# Nanobody substitutions against flagellar protein FliT

The target is the flagellar protein FliT from Pseudomonadota.

Target sequence: MLHDRSALRVIADLLRSTGHLTEQVGSALCQDVETATRNLTLLQDIDLLAQRQVAIAEILESEDMAQSLANSRLEWIASAYRPANDAGGTASAQSA

Starting nanobody, numbered sequentially along the chain: QVQLVESGGGMVQPGGSLRLSCAASGFTFASRPASWVRRAPGKGPEWVSVIAPGIGVTSYADSVEGRFTISRDNAKNTLYLQMNSLKPEDTALYYCARHEKEDDETLKTYWGQGTQVTVSS

Folding the sequences together gives this model.
């Protein structure tokens, strides 16, 4: 169990590094206003992807992954796990 | 119902400063790109600045870079434009905008009513 948590921490750190790379791609699209305005929908997608990567990393590090999954602020995550946790109303706050 | 309300415009002398605000209701700024766009008399719209969602990387038109700063206060759900070293050519009606990707992958932009900035001696 403790050995598994050490491996989970390494995996979470690797996932965070991919999240930082995702953020770097978004930053490149903002290098000038013309590029940013041509890619407004992509900026939204890139941010959502980075959020998902960080959120999953946080879950992997948590003491209670089932609780963390059910209580995730990202509906994409919480809905994937919903039947295993009766904490209805924990849906993601990521709205319009 | 989504609403954006700009404020902070007015008259200022060249070299002066103004801070524009854009308060949002019905959605949050943090999760979507937001921008300031201006329309000078007799001209078409000019994109002034964009702030990305999330960590909020910013971009600026060359004409305002180094003088203007876009920022976002997520707790107040408000977008700002700090304008320093103002020039007569900055005179325009300034609009805030929030951009959203729809389910069909199309872009929808919500606009405020605009706030007038006038820079003259």
């Amino acid at each position: 169990m403790l050995h598994d948590r050490s491996a989970l921490r390494v995996i979470a750190d690797l996932l965070r590094s991919t999240g930082h790379l995702t953020e770097q791609v978004g930053s490149a699209l903002c290098q000038d206003v013309e590029t940013a305005t041509r890619n407004l929908t992509l900026l939204q997608d890139i941010d959502l992807l980075a959020q998902r990567q960080v959120a999953i990393a946080e879950i992997l590090e948590s003491e209670d992954m089932a609780q963390s999954l059910a209580n995730s602020r990202l509906e994409w995550i919480a809905s994937a796990y919903r039947p295993a946790n009766d904490a209805g109303g924990t849906a993601s706050a990521q709205s319009a | 119902q989504v609403q954006l309300v700009e404020s902070g415009g007015g008259m200022v002398q060249p070299g002066g400063s103004l801070r524009l605000s854009c308060a949002a209701s019905g959605f949050t700024f943090a999760s979507r790109p937001a921008s300031w766009v201006r329309r000078a008399p007799g001209k078409g719209p000019e994109w002034v600045s964009v702030i990305a969602p999330g960590i909020g990387v910013t971009s600026y038109a060359d004409s305002v870079e180094g003088r203007f700063t876009i920022s976002r206060d997520n707790a107040k759900n408000t977008l700002y434009l700090q304008m320093n070293s103002l020039k007569p050519e900055d005179t325009a009606l300034y609009y805030c905008a929030r951009h959203e990707k729809e389910d069909d992958e199309t872009l929808k932009t919500y606009w405020g009513q605009g706030t007038q900035v006038t820079v003259s001696s």

All structures and binding changes here are computed rather than measured, reflecting how favorably each variant's predicted interface is rated.

## 1. L107→V

The starting design is the first running best, and its CDR3 residue L107 rests on FliT's L40 and T41. What does L107→V do?

It is expected to reduce affinity and is dropped. No reliable pose emerges, but the shorter valine may fail to reach this helical surface.

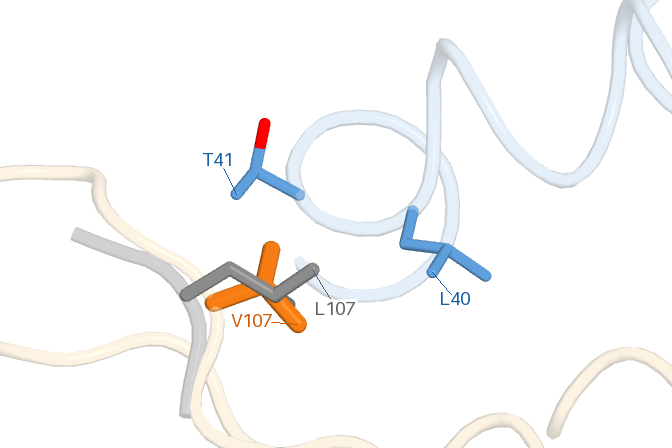
L107→V beside FliT's L40 and T41, with the old side chain gray, the new one orange and target residues blue. The close-ups each come from a single predicted structure, whose polar contacts are dashed; the text goes by what most predictions agree on, which may be fewer bonds.

## 2. R32→V

In CDR1, R32 lies against FliT's Q44 and hydrogen-bonds to both Q44 and the A96 backbone. How does R32→V fare?

Affinity is expected to stay about the same, so the running best stands. Valine only grazes Q44, which suggests that arginine's hydrogen bonds add little net benefit.

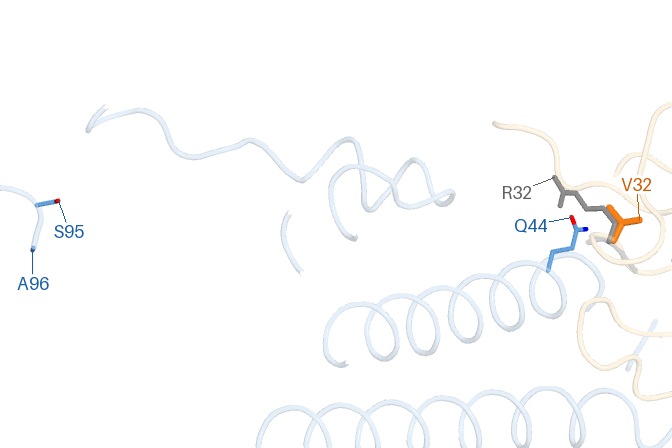
R32→V with FliT's Q44, S95 and A96.

## 3. P33→Q

CDR1's P33 sits against FliT's L40. What follows from P33→Q?

The substitution is expected to reduce affinity, and proline stays. The binding geometry is uncertain, though a polar amide may be a poor partner for leucine's hydrocarbon side chain.

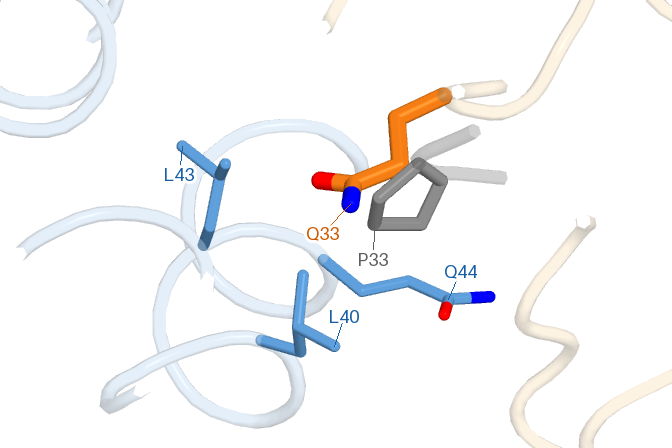
P33→Q with FliT's L40, L43 and Q44.

## 4. K101→N

K101 in CDR3 touches FliT's T41, forms a salt bridge with D45 and hydrogen-bonds through its backbone to Q44. What is the effect of K101→N?

Asparagine is expected to reduce affinity and is not kept. Its contacts cannot be assigned, but a short, neutral side chain cannot make the salt bridge, a plausible cause.

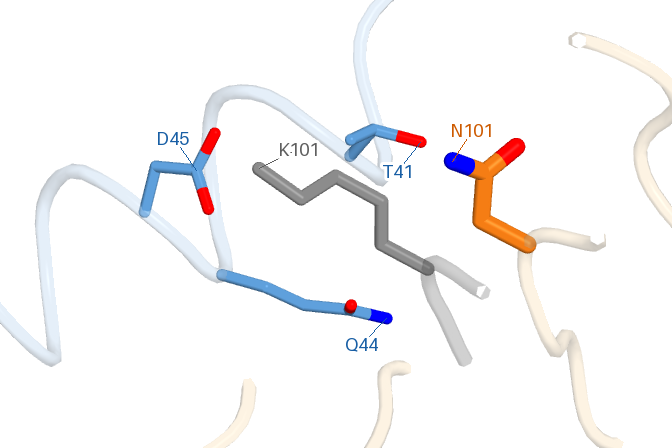
K101→N with FliT's T41, Q44 and D45.

## 5. I55→T

CDR2's I55 leans on FliT's E23. How does I55→T compare?

This change is expected to reduce affinity, so isoleucine remains. The variant has no dependable pose. Threonine is smaller and more polar, and may offer too little nonpolar surface to the target helix.

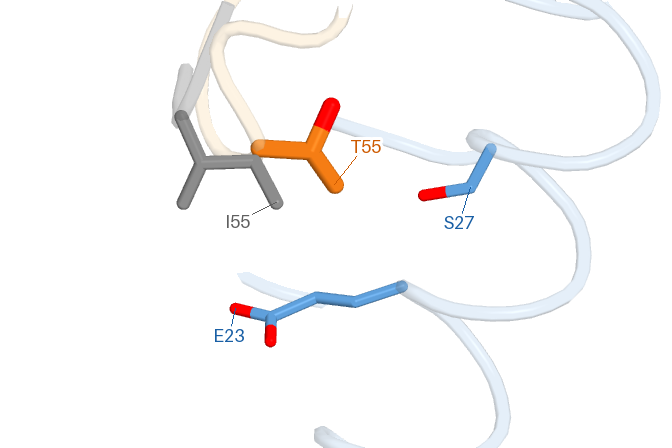
I55→T with FliT's E23 and S27.

## 6. H99→W

H99 in CDR3 contacts FliT's L40. What happens with H99→W?

Tryptophan is set aside, since it is expected to reduce affinity. Its placement is unresolved, but the double ring may be too large for the space histidine occupies.

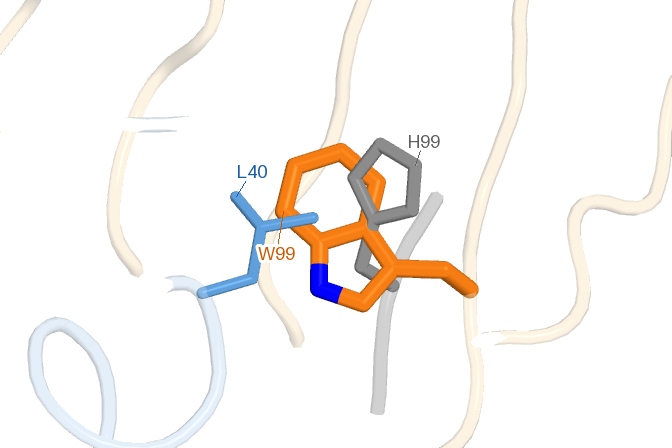
H99→W with FliT's L40.

## 7. P33→E

The binder's P33 still meets FliT's L40. What does P33→E bring?

It is expected to reduce affinity and is discarded. No trustworthy pose results. A carboxylate would probably be costly to bury beside leucine, and FliT's nearby D47 might repel it.

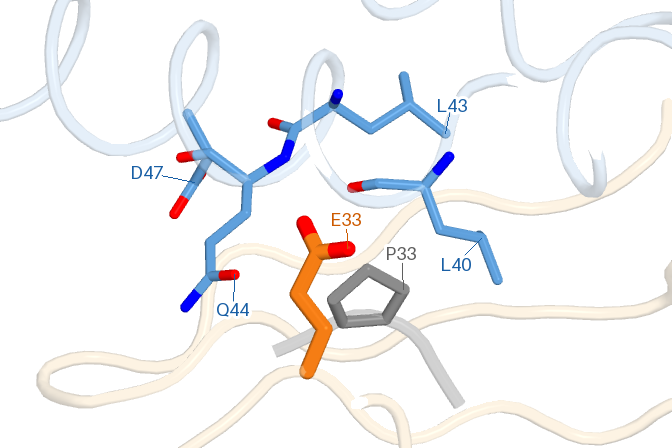
P33→E with FliT's L40, L43, Q44 and D47.

## 8. P53→N and K101→M

CDR2's P53 rests on FliT's L43 and D47, while CDR3's K101 engages T41, Q44 and D45. How do P53→N and K101→M fare together?

The pair is expected to reduce affinity, and neither is retained. The complex is too uncertain to read. Losing proline's rigid ring or lysine's charge could be responsible, but their effects cannot be separated.

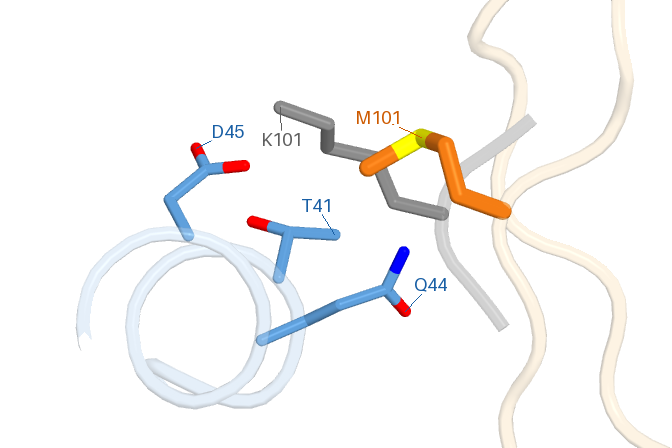
K101→M with FliT's T41, Q44 and D45, the variant overlaid on the earlier design's pose.

## 9. E105→K and L107→I

In CDR3, E105 lies near FliT's similarly charged D45, and L107 touches L40 and T41. What comes of combining E105→K with L107→I?

Together they are expected to reduce affinity, so both are dropped. The charge reversal looks attractive, yet no reliable pose shows a new salt bridge. Isoleucine's different branching might outweigh any gain, or lysine might disturb the loop.

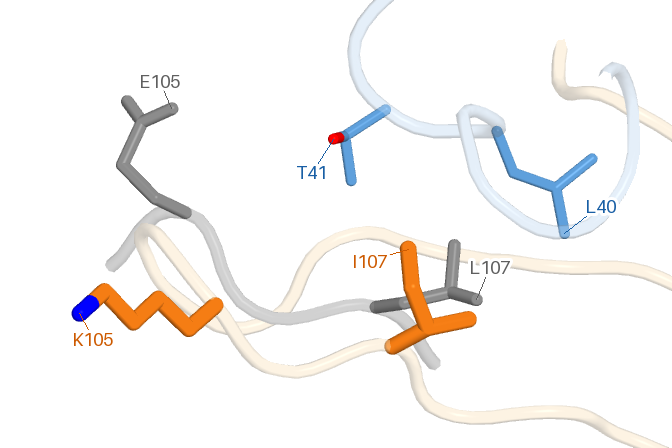
E105→K and L107→I with FliT's L40 and T41.

## 10. P53→H

The binder's P53 contacts L43 and D47 on a FliT helix. What does P53→H change?

Histidine is expected to reduce affinity and is rejected. Its contacts are unclear. Like the variant containing P53→N, this result fits a preference for compact, rigid proline here.

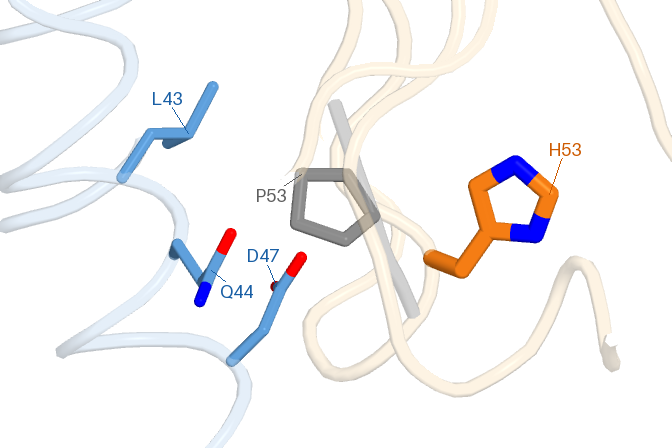
P53→H with FliT's L43, Q44 and D47.

## 11. V57→A

V57 in CDR2 lies against FliT's S27 and C30. How does V57→A fare?

It is expected to enhance affinity, and this variant becomes the running best. Alanine touches the same residues, so the contacts alone do not explain the gain. A smaller side chain may let the loop settle more comfortably against the helix.

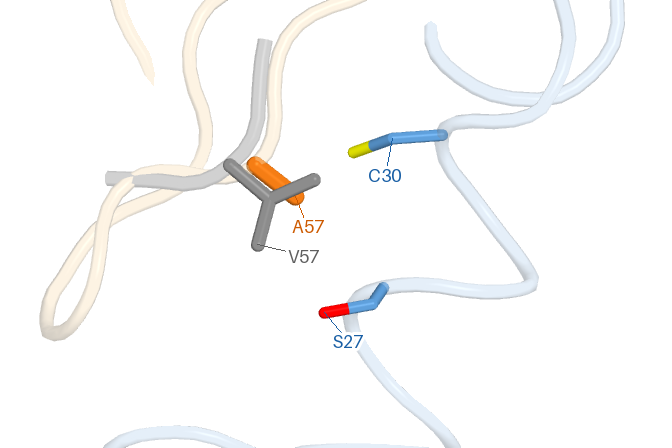
V57→A with FliT's S27 and C30.

## 12. P33→Y

With A57 in place, the binder's P33 still touches FliT's L40. What is the effect of P33→Y?

Tyrosine is expected to reduce affinity and is not adopted. It contacts FliT's C30, L43 and D47 in a shifted pose. The binder's R32 trades Q44 for a salt bridge with D47, its W47 gains L40, its V50 gains C30, and its A52 loses L43. The bulky ring seems to force a less favorable arrangement despite the new contacts.

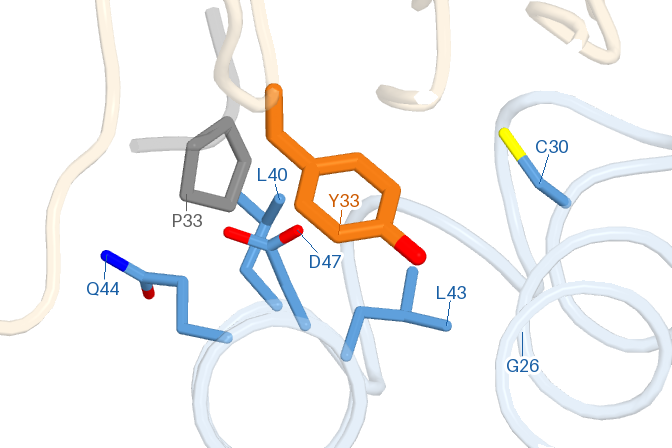
P33→Y with FliT's G26, C30, L40, L43, Q44 and D47.

## 13. A52→W and S59→Y

In CDR2, A52 sits on FliT's L43, and S59 meets C30, D32 and V33. What follows from A52→W with S59→Y?

The combination is expected to reduce affinity sharply and is discarded. No credible pose is found. Aromatic rings in place of small side chains probably crowd the interface, though neither can be blamed individually.

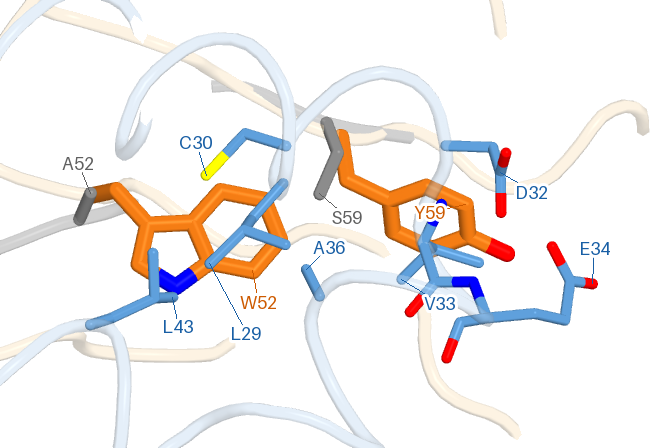
A52→W and S59→Y near FliT's C30, D32, V33 and L43, the variant overlaid on the earlier design's pose.

## 14. I55→V and S59→T

The binder's I55 touches FliT's E23, and its S59 touches C30, D32 and V33. How do I55→V and S59→T perform?

They are expected to reduce affinity, leaving the running best unchanged. Valine keeps the E23 contact. Threonine loses C30, retains D32 and V33, and hydrogen-bonds to the V33 backbone. That bond apparently cannot offset the costs of the pair.

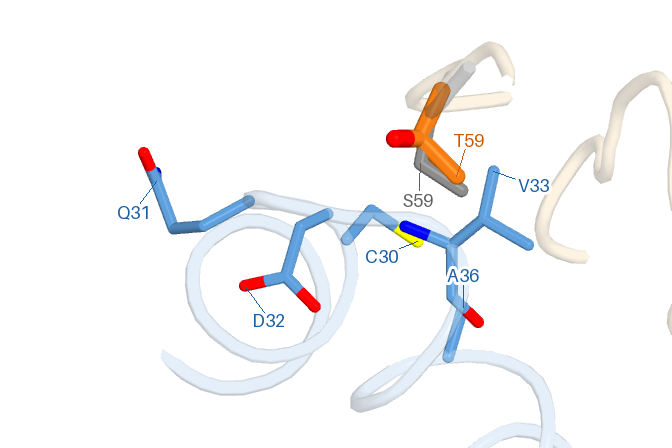
S59→T with FliT's C30, Q31, D32, V33 and A36.

## 15. S59→R

CDR2's S59 lies against FliT's C30, V33 and acidic D32. What does S59→R do?

Arginine is expected to reduce affinity greatly, so serine stays. With no reliable pose the cause is uncertain, but a lack of room may outweigh any attraction to D32.

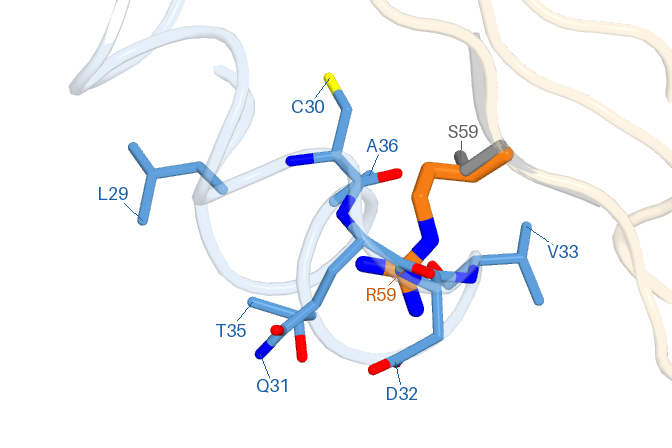
S59→R near FliT's C30, D32, V33 and A36, the variant overlaid on the earlier design's pose.

## 16. R32→N and H99→I

The binder's R32 touches and hydrogen-bonds to FliT's Q44, while its H99 rests on L40. What happens with R32→N and H99→I?

This pair is expected to reduce affinity markedly and is dropped. The new contacts are unresolved. Since position 32 tolerates valine, losing histidine's flat ring is the likelier cause, although this variant does not isolate it.

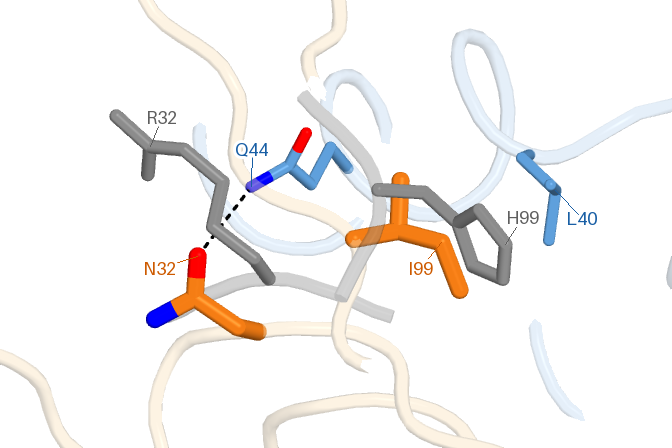
R32→N and H99→I with FliT's L40 and Q44.

## 17. I55→V

CDR2's I55 contacts FliT's E23. How does I55→V fare alone?

It is expected to reduce affinity by a wide margin and is not kept. Valine still meets E23, so the contacts do not explain the size of the loss, though isoleucine's extra reach may matter. The milder loss in variant 14 hints that S59→T partly compensates when valine is present.

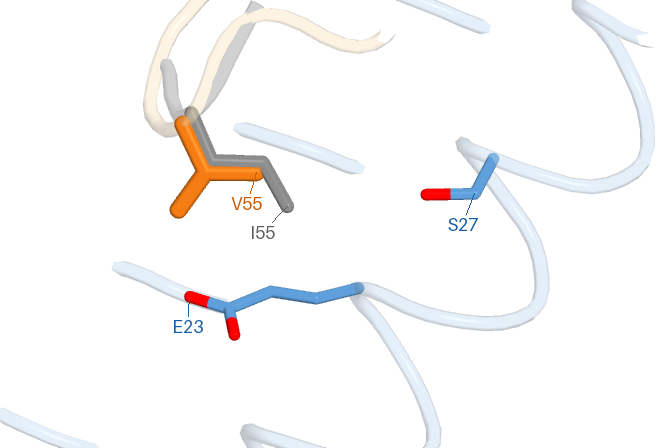
I55→V with FliT's E23 and S27.

## 18. G54→Y and T58→A

In CDR2, G54 only brushes FliT's D47, and T58 is similarly close to C30. What do G54→Y and T58→A bring?

They are expected to enhance affinity, and both enter the running best. Tyrosine lies across FliT's A50, Q51 and V54 and hydrogen-bonds through its backbone to D47, while alanine still only skims C30. The binder's I55 gains contact with I46 and a backbone hydrogen bond to D47. Its P33 exchanges L40 for Q44, its P53 loses L43, and its R32 loses the hydrogen bond to Q44.

Tyrosine's coverage of more helical surface is a plausible reason for the gain, but T58→A may also contribute.

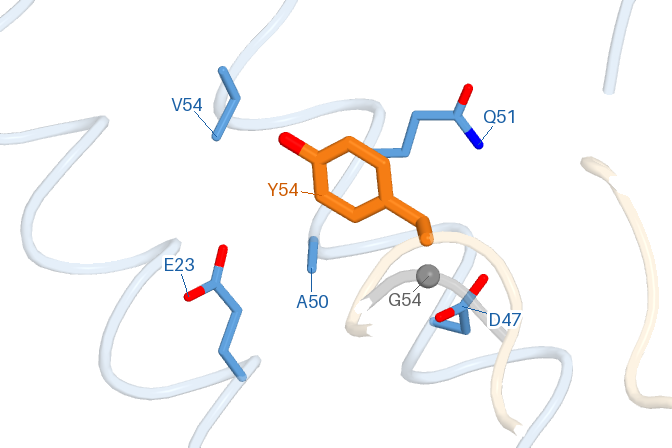
G54→Y with FliT's E23, D47, A50, Q51 and V54.

## 19. P33→L

In the running best, CDR1's P33 now touches FliT's L43 and Q44. What is the effect of P33→L?

Leucine is expected to enhance affinity and is carried forward. It contacts FliT's L40, L43 and Q44, with a backbone hydrogen bond to Q44. The binder's W47 gains L40, and its K101 gains packing against D45 but loses its backbone bond to Q44. Its R32 leaves Q44, and its L107 leaves T41.

Leucine probably suits this nonpolar patch better than polar glutamine, charged glutamate or bulky tyrosine, although those substitutions are made in earlier designs.

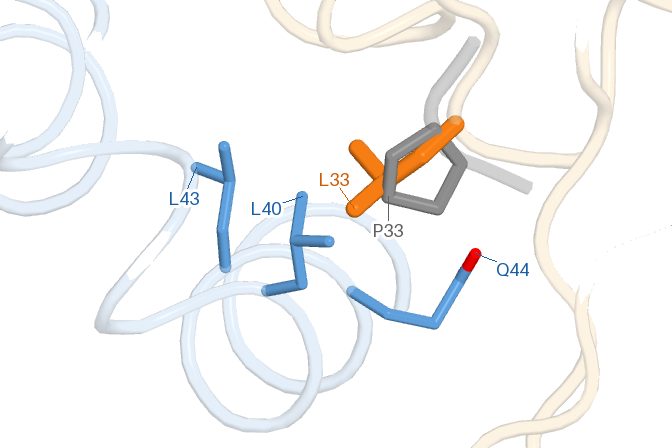
P33→L with FliT's L40, L43 and Q44.

## What FliT wants from a binder

The overall best design is variant 19, carrying P33→L, G54→Y, V57→A and T58→A. Together these are expected to enhance affinity greatly over the start, with moderate confidence in the predicted interface.

Final sequence: QVQLVESGGGMVQPGGSLRLSCAASGFTFASRLASWVRRAPGKGPEWVSVIAPYIGAASYADSVEGRFTISRDNAKNTLYLQMNSLKPEDTALYYCARHEKEDDETLKTYWGQGTQVTVSS

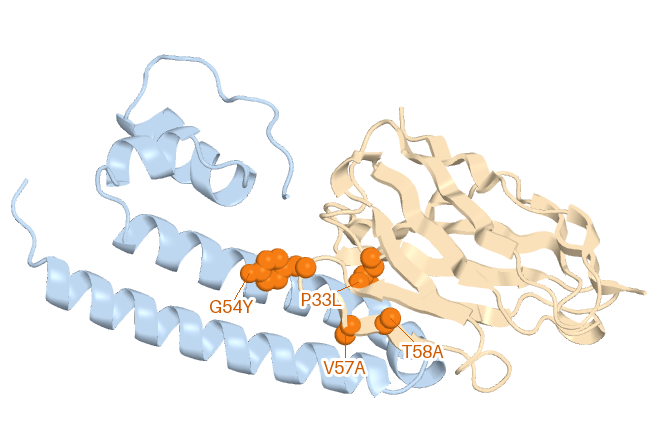
The final complex, with FliT pale blue, the binder pale orange and side chains that differ from the start as orange spheres.

The predictions favor well-fitted packing around FliT's L40 and L43, supplied by the binder's L33, framework W47, A52, H99 and L107. Position 33 does best with a medium-sized aliphatic side chain. Along the same helix, they favor a positive K101 opposite FliT's D45, and a rigid P53, aromatic Y54 and full-length I55 over the stretch from I46 to V54. The support for Y54 comes only in combination with A58.

Near FliT's S27, C30, D32 and V33, the predictions favor small side chains, as in the binder's A57 and S59. Beside them, framework Y60 forms a backbone-to-backbone hydrogen bond with FliT's V33.

They disfavor arginine at binder position 59, paired aromatics at 52 and 59, tryptophan at 99, shorter side chains at 55 or 107, a neutral residue at 101, and polar or oversized residues at 33.